# Fitting a nanobody to a DUF6894 protein

The surface this nanobody covers has a helical face, neighboring strands with hydrophobic side chains, and a loop rich in charged residues. It belongs to a DUF6894 domain-containing protein from Hyphomicrobium.

Target sequence: MRYYFHLESGTNIHIDPRGVDFERRTDVINHASAMARDLGDDERWVGWSLRVIDEGNAEVFCVPIRASVLSTK

Starting nanobody: QVQLQESGGGLVQAGGSLRLSCAASGSVSRIISVGWYRQAPGKEREFVAAIYKSGRILYRDSVKGRFTISRDNAKNTVYLQMNSLKPEDTAVYYCAAHTLSDSGLSAYWGQGTQVTVSS

Predicted structure:
């Protein structure tokens, strides 16, 4: 099944027009999470969300993009 | 804006090895991930492995320990070294990339390369 990886902040939406195919939902979630973690190194995307939509237009996963900051505890 | 070209597929006996290449051209500086996907006849296309700009790597569980993804940034090429090949690895292998720009994420696909593993 094809999944689309959109970036969203409030009313601002950037559409992934072609998407990527995955058979298993766990692989979709891992891919989205890996990209979101890397996007946390890019200040322009910090505070946005990565929203994963399937080809039936159903939301599968959504993850906030957090700044890549080490916890000092 | 990005073009991907796979190569290195072919016919190999079970237990053998192949190395696939995914050469990228165009707006290659925008690439944040390159992944390998495969599709066997009558099946959905499935994730195999991916490498991210940060150096993070993901593998499908069934290929861990047998397949290795790597990249050569000077050549804008991502490799998939496939060892200990099994008949169930027979598929068309595609590479795909996600790019990142001010307009967000966009995916690009290669045309595919056939891998056939005979018993």
């Amino acid at each position: 099944m094809r999944y689309y990886f959109h970036l969203e902040s409030g009313t601002n939406i950037h559409i992934d027009p072609r998407g990527v195919d995955f058979e298993r939902r766990t692989d979709v979630i891992n891919h989205a999470s890996a990209m979101a973690r890397d996007l946390g190194d890019d200040e322009r995307w910090v505070g946005w969300s990565l929203r994963v939509i399937d080809e039936g237009n159903a939301e599968v996963f959504c993850v906030p993009i957090r700044a890549s900051v080490l916890s000092t505890k | 804006q990005v073009q991907l070209q796979e190569s290195g597929g072919g016919l190999v006996q079970a237990g053998g090895s192949l190395r696939l290449s995914c050469a990228a051209s165009g707006s290659v500086s925008r690439i944040i991930s390159v992944g390998w996907y495969r599709q066997a006849p009558g099946k959905e296309r499935e994730f195999v492995a991916a490498i991210y700009k940060s150096g993070r790597i993901l593998y499908r569980d069934s290929v861990k320990g047998r397949f290795t993804i790597s990249r050569d940034n000077a050549k804008n090429t991502v490799y998939l070294q496939m060892n200990s090949l099994k008949p169930e690895d027979t598929a068309v292998y595609y590479c795909a990339a996600h790019t990142l720009s001010d307009s967000g994420l966009s995916a690009y696909w290669g045309q595919g390369t056939q891998v056939t593993v005979s018993s």

The binder's CDR2 loop lies along the target helix from Asn30 to Asp38. Its CDR3 loop covers target Phe5, Leu7, Met35, Leu39 and Trp45, while its framework meets target Val20 through Glu23.

All structures and binding outcomes here come from prediction rather than measurement. Each variant is built on, and compared with, the best design so far, called the template. Mutations always refer to the binder.

## 1. Ser101Glu/Ser106Tyr/Ala107Gln

In CDR3, Ser101 grazes target Arg44 and Trp45, and Ser106 hydrogen-bonds to target Arg18. Ala107 rests on target Gly19, its backbone bonding to Asp16 and Arg18. Once these mutations are made, the binder is predicted to grip far more loosely than the template.

Glu101 only brushes target His14, Tyr106 finds no steady partner, and Gln107 meets target Val20 instead. Losing the hydrogen bonds to the target loop probably hurts, though no single mutation can be blamed.

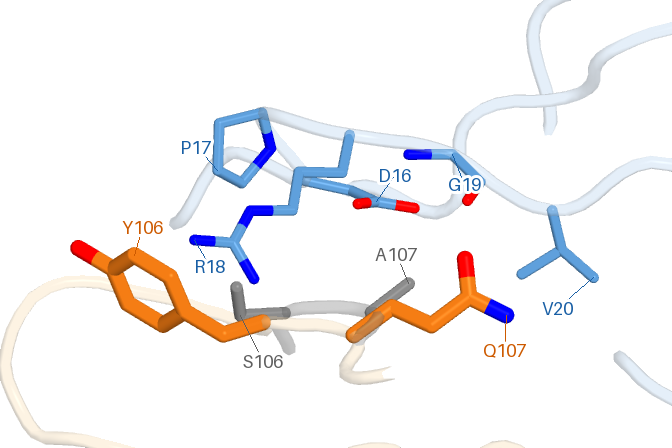
Ala107Gln and Ser106Tyr beside target Asp16 through Val20, with old side chains gray, new ones orange and target residues blue. The close-ups each come from a single predicted structure, whose polar contacts are dashed; the description keeps to bonds found in a majority of the models.

## 2. Tyr52Arg

Tyr52 in CDR2 hydrogen-bonds to target His31 and lies against His31, Ala34 and Met35. One would expect this variant to bind far more weakly than the template.

The model cannot place the binder reliably. A flexible, charged arginine is probably a poor substitute for a ring on this uncharged patch of helix.

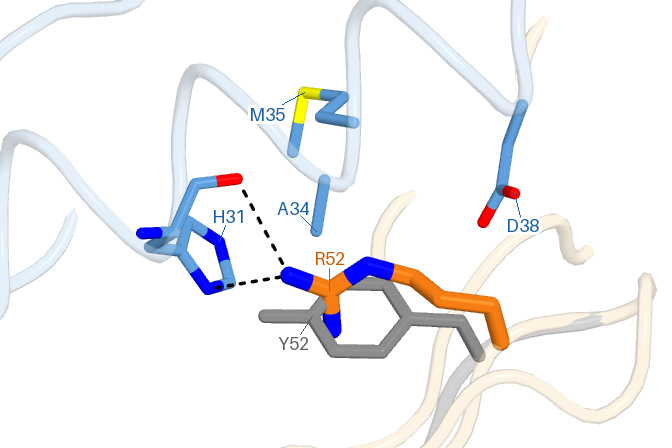
Tyr52Arg with target His31, Ala34, Met35 and Asp38.

## 3. Ser103Tyr

Ser103 in CDR3 just reaches target His14. When tyrosine is modeled here, the complex is stabilized, and the variant becomes the template.

Tyr103 only skims target His14 and Ile15, so the contacts do not explain the gain.

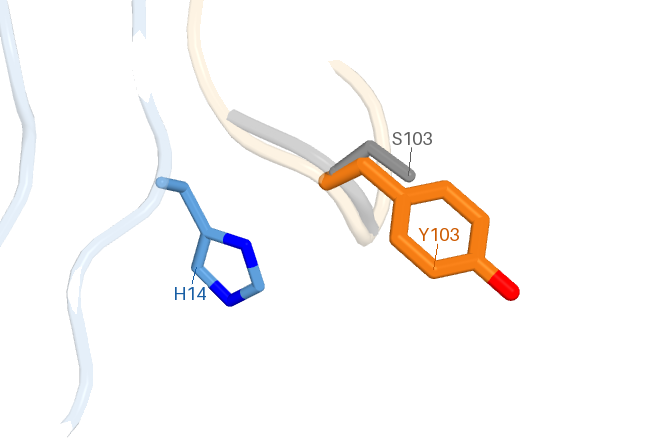
Ser103Tyr beside target His14.

## 4. His98Gln

His98 in CDR3 nestles against target Phe5, Val20 and Met35 and hydrogen-bonds to Asp16 and His31. For this mutation, the prediction is that binding worsens.

Gln98 keeps target Val20, Met35 and His31 but loses Phe5 and Asp16, and binder Ala107 also loses its bond to Asp16. The histidine ring may help hold CDR3 against the target loop.

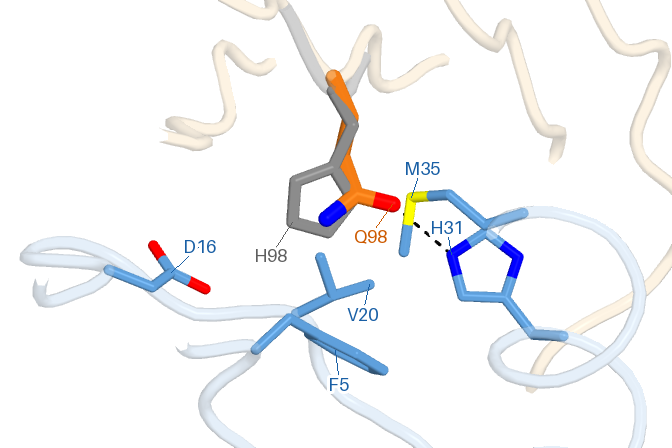
His98Gln among target Phe5, Asp16, Val20, His31 and Met35.

## 5. Ser101Leu/Tyr103Thr/Leu105Val

Ser101 and Tyr103 touch the target lightly, whereas Leu105 sits among target Phe5, Leu7, Met35 and Leu50. With these CDR3 mutations in place, the predicted grip is much looser.

Leu101 grazes target Trp45 and the Thr103 backbone bonds to target His14, but Val105 retains only target Leu7. Valine may be too short for this hydrophobic patch, although the helpful Tyr103 is also gone.

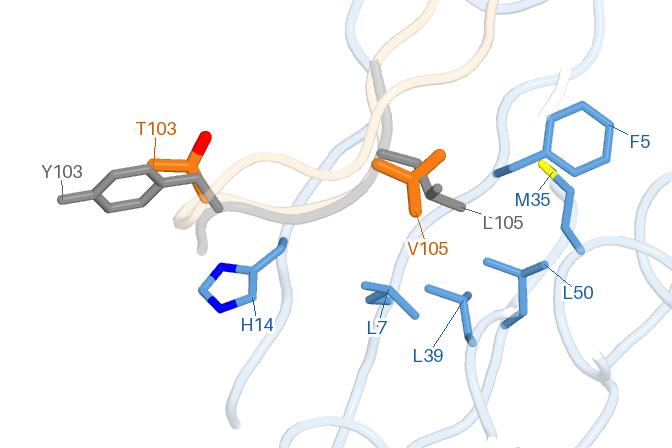
Leu105Val and Tyr103Thr with target Phe5, Leu7, His14, Met35, Leu39 and Leu50.

## 6. Asp102Glu

Asp102 in CDR3 forms a salt bridge with target Arg44. The glutamate variant is expected to bind more weakly than the template.

Glu102 makes only glancing contact with target His14, Arg44 and Trp45. The charge is unchanged, so the extra carbon probably spoils the bridge's geometry.

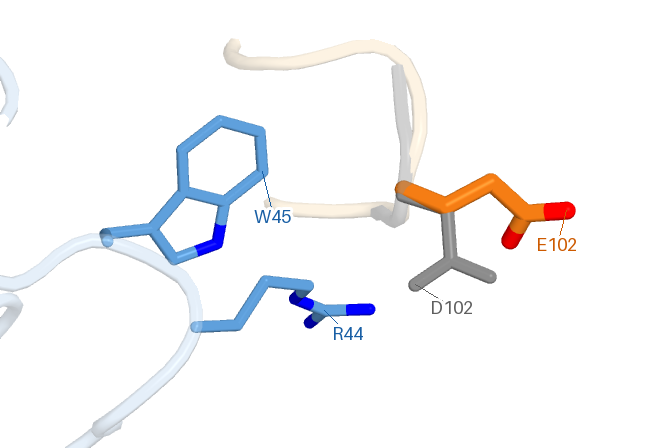
Asp102Glu near target Arg44 and Trp45.

## 7. Leu100Met

Leu100 in CDR3 leans on target Leu39 and Trp45. Modeling methionine here destabilizes the complex.

Met100 keeps both partners and adds target Leu7, so the contacts alone do not explain the loss. A longer, more flexible chain may be harder to accommodate.

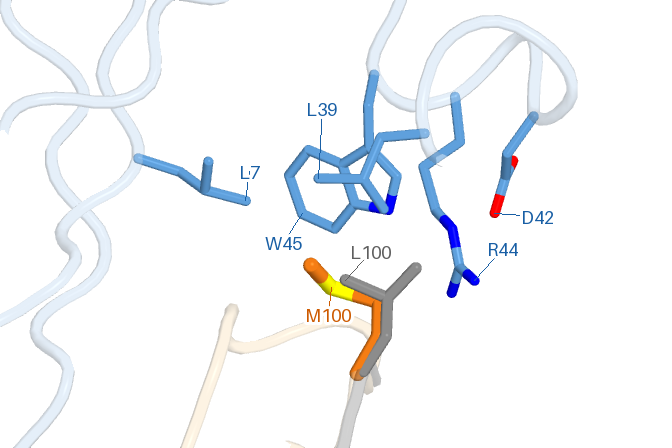
Leu100Met with target Leu7, Leu39, Asp42, Arg44 and Trp45.

## 8. Arg56Glu/Asp102Ile/Gly104Val

Arg56 in CDR2 rests on target Ala34 and the similarly charged Arg37. In CDR3, Asp102 pairs with target Arg44, and Gly104 skims target Leu7, His14 and Trp45. The computed consequence of this set is far worse binding.

No dependable complex emerges. Isoleucine cannot form the salt bridge and valine may crowd the loop, perhaps outweighing any relief of charge repulsion at position 56.

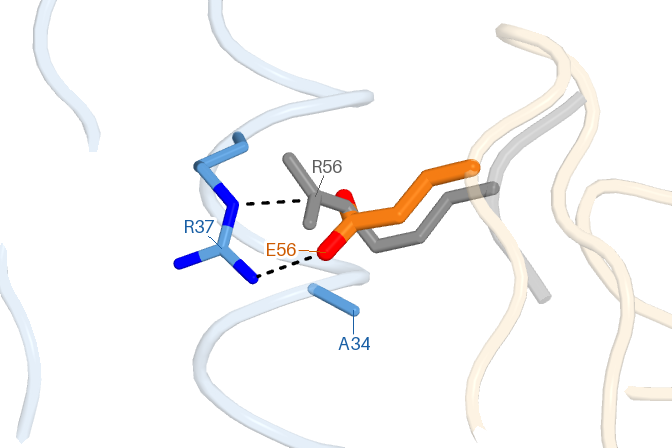
Arg56Glu beside target Ala34 and Arg37.

## 9. Ser54Gly/His98Gln/Leu100Val

Ser54 in CDR2 hydrogen-bonds to target Asp38, His98 bonds to target Asp16 and His31, and Leu100 contacts target Leu39 and Trp45. Once all are replaced, the binder is predicted to grip more tightly, making this the new template.

Gly54 bonds to target Asp38 through its backbone, as does binder Lys53, and Ile32 in CDR1 settles onto target Asp38 and Leu39. Gln98 loses target Asp16, while Val100 keeps leucine's partners. Since His98Gln alone is unfavorable, the gain may come from the smaller residues letting the binder seat closer to the helix.

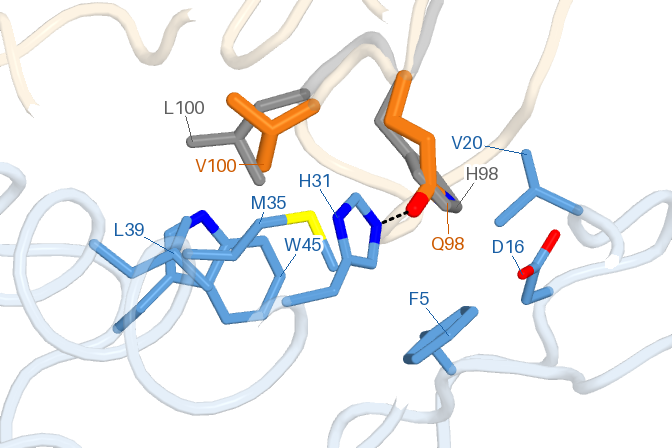
His98Gln and Leu100Val with target Phe5, Asp16, Val20, His31, Met35, Leu39 and Trp45.

## 10. Asp102Ser/Gly104Tyr/Ala107Val

Asp102 bridges to target Arg44, Gly104 makes only light contact, and the Ala107 backbone bonds to target Arg18. One would expect much weaker binding from this variant.

Its placement on the target is uncertain. Removing the charge while adding bulk at two small CDR3 positions plausibly disrupts the loop's fit.

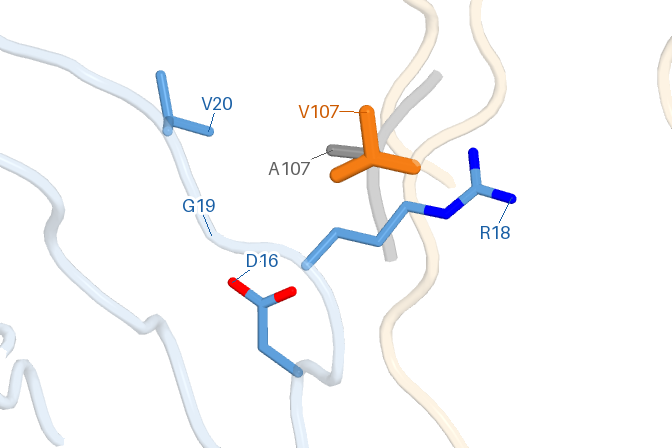
Ala107Val near target Asp16, Arg18, Gly19 and Val20.

## 11. Val100Leu

Val100 sits against target Leu39 and Trp45. When leucine is modeled back in, the complex is strongly destabilized.

Leu100 touches the same pair, but binder Ile32 loses target Asp38 and Leu39, and binder Lys53 loses its bond to Asp38. This isolates valine's contribution and suggests that its compactness lets neighboring loops reach the helix.

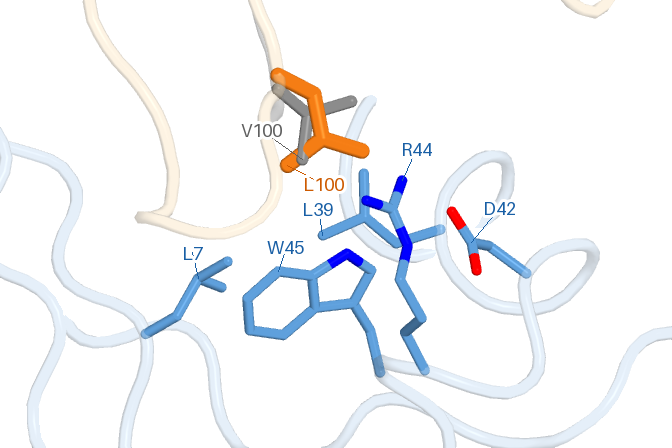
Val100Leu with target Leu7, Leu39, Asp42, Arg44 and Trp45.

## 12. Arg56Phe/Leu58Ser/Ala107Asp

In CDR2, Arg56 contacts target Ala34 and Leu58 contacts target Asn30, while Ala107 in CDR3 bonds to target Arg18. Here, predicted binding worsens sharply.

The model finds no convincing arrangement. Repulsion between binder Asp107 and target Asp16 is one possible cause, but the CDR2 mutations may contribute.

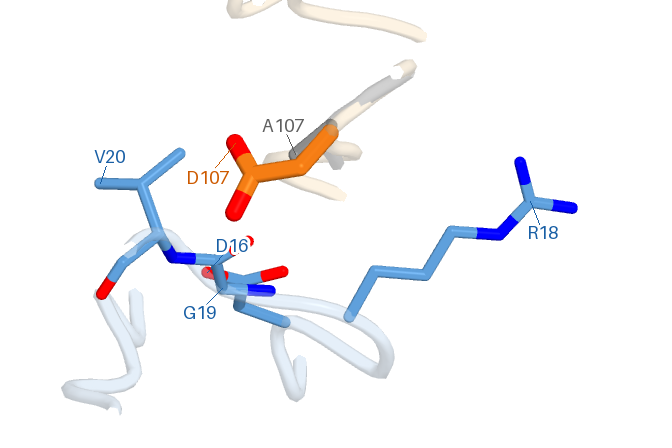
Ala107Asp, with the variant laid onto the template's pose, near target Asp16, Arg18, Gly19 and Val20.

## 13. Arg56Phe/Gly104Lys/Ala107Asp

Arg56 and Ala107 again start at target Ala34 and Arg18, and Gly104 lies near target Leu7, His14 and Trp45. After these mutations, the binder is expected to hold far more loosely.

The binding position is again unresolved. The two mutations shared with the previous variant are suspects, as is a lysine beside hydrophobic target residues.

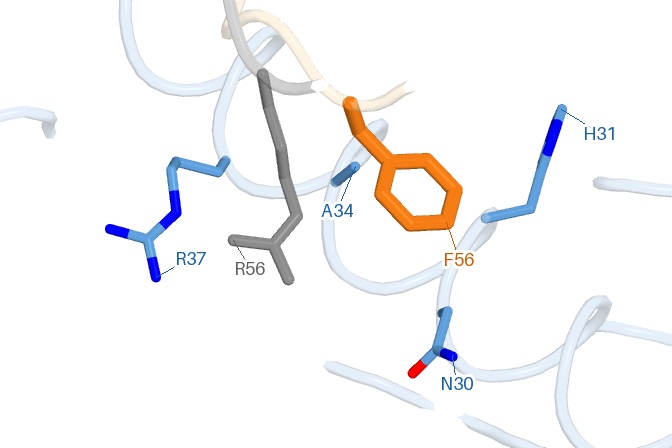
Arg56Phe with target Asn30, His31, Ala34 and Arg37.

## 14. Arg56Ser/Leu58Ile/Tyr108Trp

Arg56, Leu58 and CDR3's Tyr108 rest on target Ala34, Asn30 and Arg18, respectively. One would expect this variant to bind about as tightly as the template, which stays in place.

Ile58 and Trp108 keep the same partners, as suits conservative swaps. Ser56 only grazes target Ala34 and Arg37, suggesting that arginine is dispensable here.

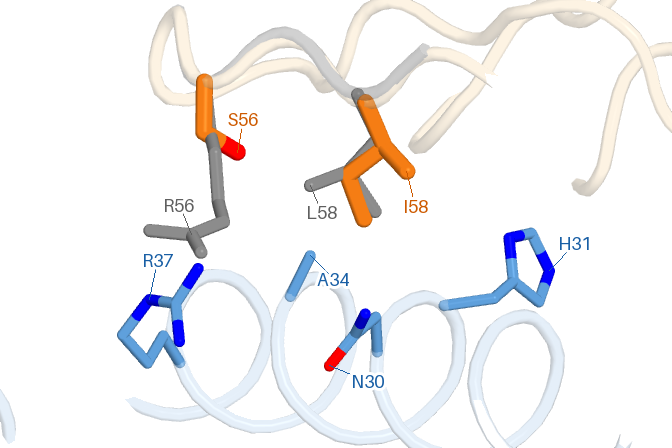
Arg56Ser and Leu58Ile along target Asn30, His31, Ala34 and Arg37.

## 15. Ser106Tyr

In this template, Ser106 merely brushes target Asp16, Pro17 and Arg18. When tyrosine is modeled, the complex is about as stable, and the mutation is not kept.

Tyr106 lies on target Pro17 and Arg18 and hydrogen-bonds to the latter. Losses elsewhere may offset this, including the salt bridge from binder Arg45 to target Asp21.

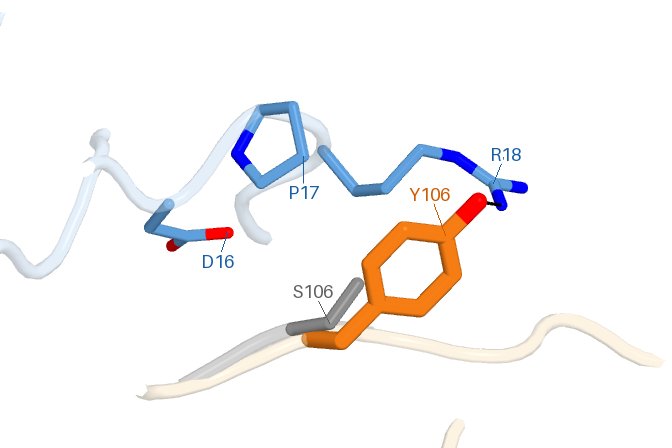
Ser106Tyr beside target Asp16, Pro17 and Arg18.

## 16. Tyr52Ile/Leu58Pro/Gly104Arg

Tyr52 bonds to target His31, Leu58 touches target Asn30, and Gly104 skims target Leu7, His14 and Trp45. The predicted result is a large loss of binding.

No trustworthy pose is found. Isoleucine removes the ring and its hydrogen bond, proline may distort the backbone, and arginine may not fit in glycine's place.

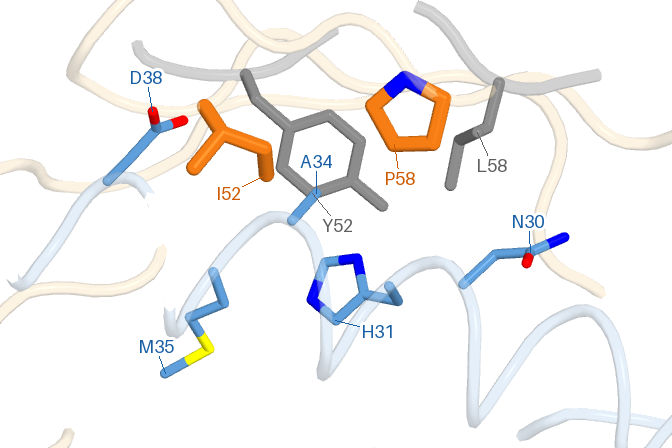
Tyr52Ile and Leu58Pro with target Asn30, His31, Ala34, Met35 and Asp38.

## 17. Tyr52His/Thr99Val/Ser106Thr

Tyr52 covers target His31, Ala34 and Met35. In CDR3, Thr99 has no steady target contact and Ser106 brushes the target loop. Once these mutations are made, the predicted grip tightens, and the variant becomes the template.

His52 gives up target Met35 but keeps Ala34 and the hydrogen bond to His31. Thr106 rests on target Pro17, and the Asp102 backbone gains a bond to target His14. Val99 has no steady contact, so any effect is probably indirect. The credit belongs to the set.

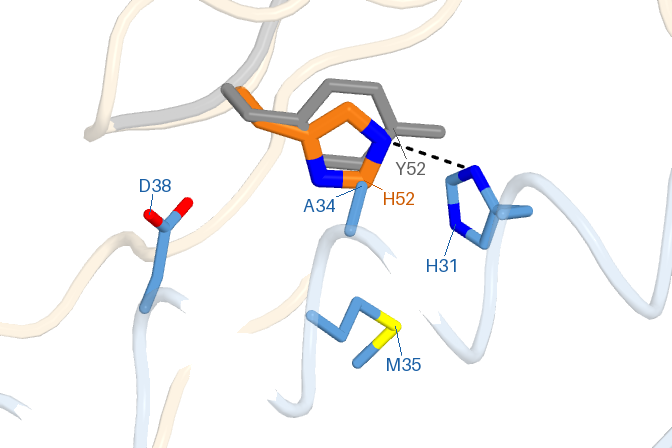
Tyr52His with target His31, Ala34, Met35 and Asp38.

## 18. His52Tyr/Val100Leu/Asp102Gly

His52 bonds to target His31, Val100 contacts target Leu39 and Trp45, and Asp102 engages target His14 and Arg44. This variant is expected to bind far more weakly than the template.

Tyr52 regains target Met35 and Leu100 keeps valine's partners, but Gly102 loses both polar links. Binder Ile32 also leaves target Asp38, as it does with Val100Leu alone, so positions 100 and 102 probably both contribute.

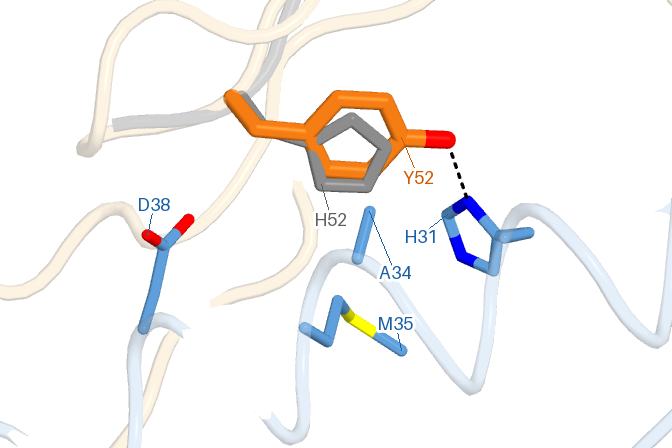
His52Tyr with target His31, Ala34, Met35 and Asp38.

## 19. Arg56Lys

Arg56 lies against target Ala34 and Arg37. Modeling lysine leaves the complex's stability essentially unchanged, so the template keeps arginine.

Lys56 contacts only target Ala34. Lost packing and reduced repulsion at target Arg37 may cancel out.

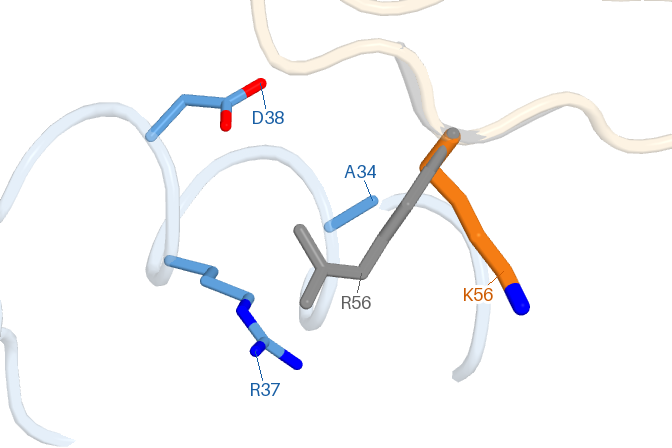
Arg56Lys near target Ala34, Arg37 and Asp38.

## What this target wants

The best design is variant 17, which carries Tyr52His/Ser54Gly/His98Gln/Thr99Val/Leu100Val/Ser103Tyr/Ser106Thr and is predicted to bind far better than the starting nanobody.

Final sequence: QVQLQESGGGLVQAGGSLRLSCAASGSVSRIISVGWYRQAPGKEREFVAAIHKGGRILYRDSVKGRFTISRDNAKNTVYLQMNSLKPEDTAVYYCAAQVVSDYGLTAYWGQGTQVTVSS

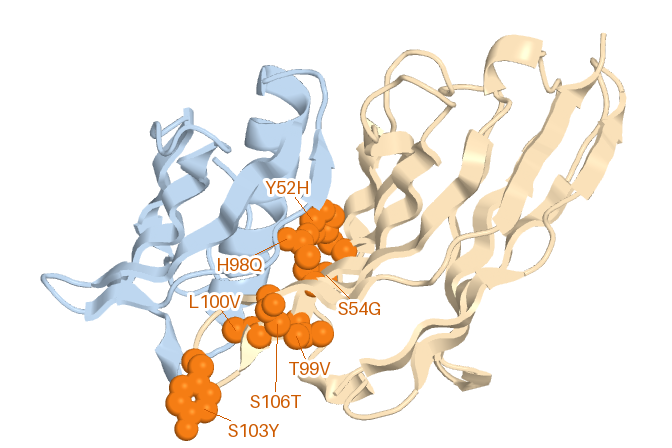
The whole final complex, with the target pale blue, the binder pale orange and side chains that differ from the start as orange spheres.

In CDR3, the predictions favor carefully sized hydrophobic residues: a compact valine at 100 against target Leu39 and Trp45, and leucine at 105 reaching target Phe5, Leu7 and Met35. They prefer aspartate at 102 for the salt bridge to target Arg44, and tyrosine at 103 for reasons that remain unclear. Position 98 supplies a hydrogen bond to target His31, though glutamine is no improvement by itself.

Along the target helix, they favor a hydrogen-bonding ring at binder position 52 and a close backbone approach to target Asp38, as seen with Gly54. Position 56 tolerates lysine and, in combination, serine. The framework completes the interface, with Tyr37, Phe47 and Trp109 covering target Val20 through Phe22, and binder Arg45, Arg60 and Asp61 pairing with target Asp21, Glu23 and Arg24.

The predictions argue against arginine at 52, longer side chains at 100 and replacing Asp102. Every variant that enlarges Gly104 or Ala107 also fares far worse in the models. Those mutations always come with others, but keeping both positions small is the safer choice.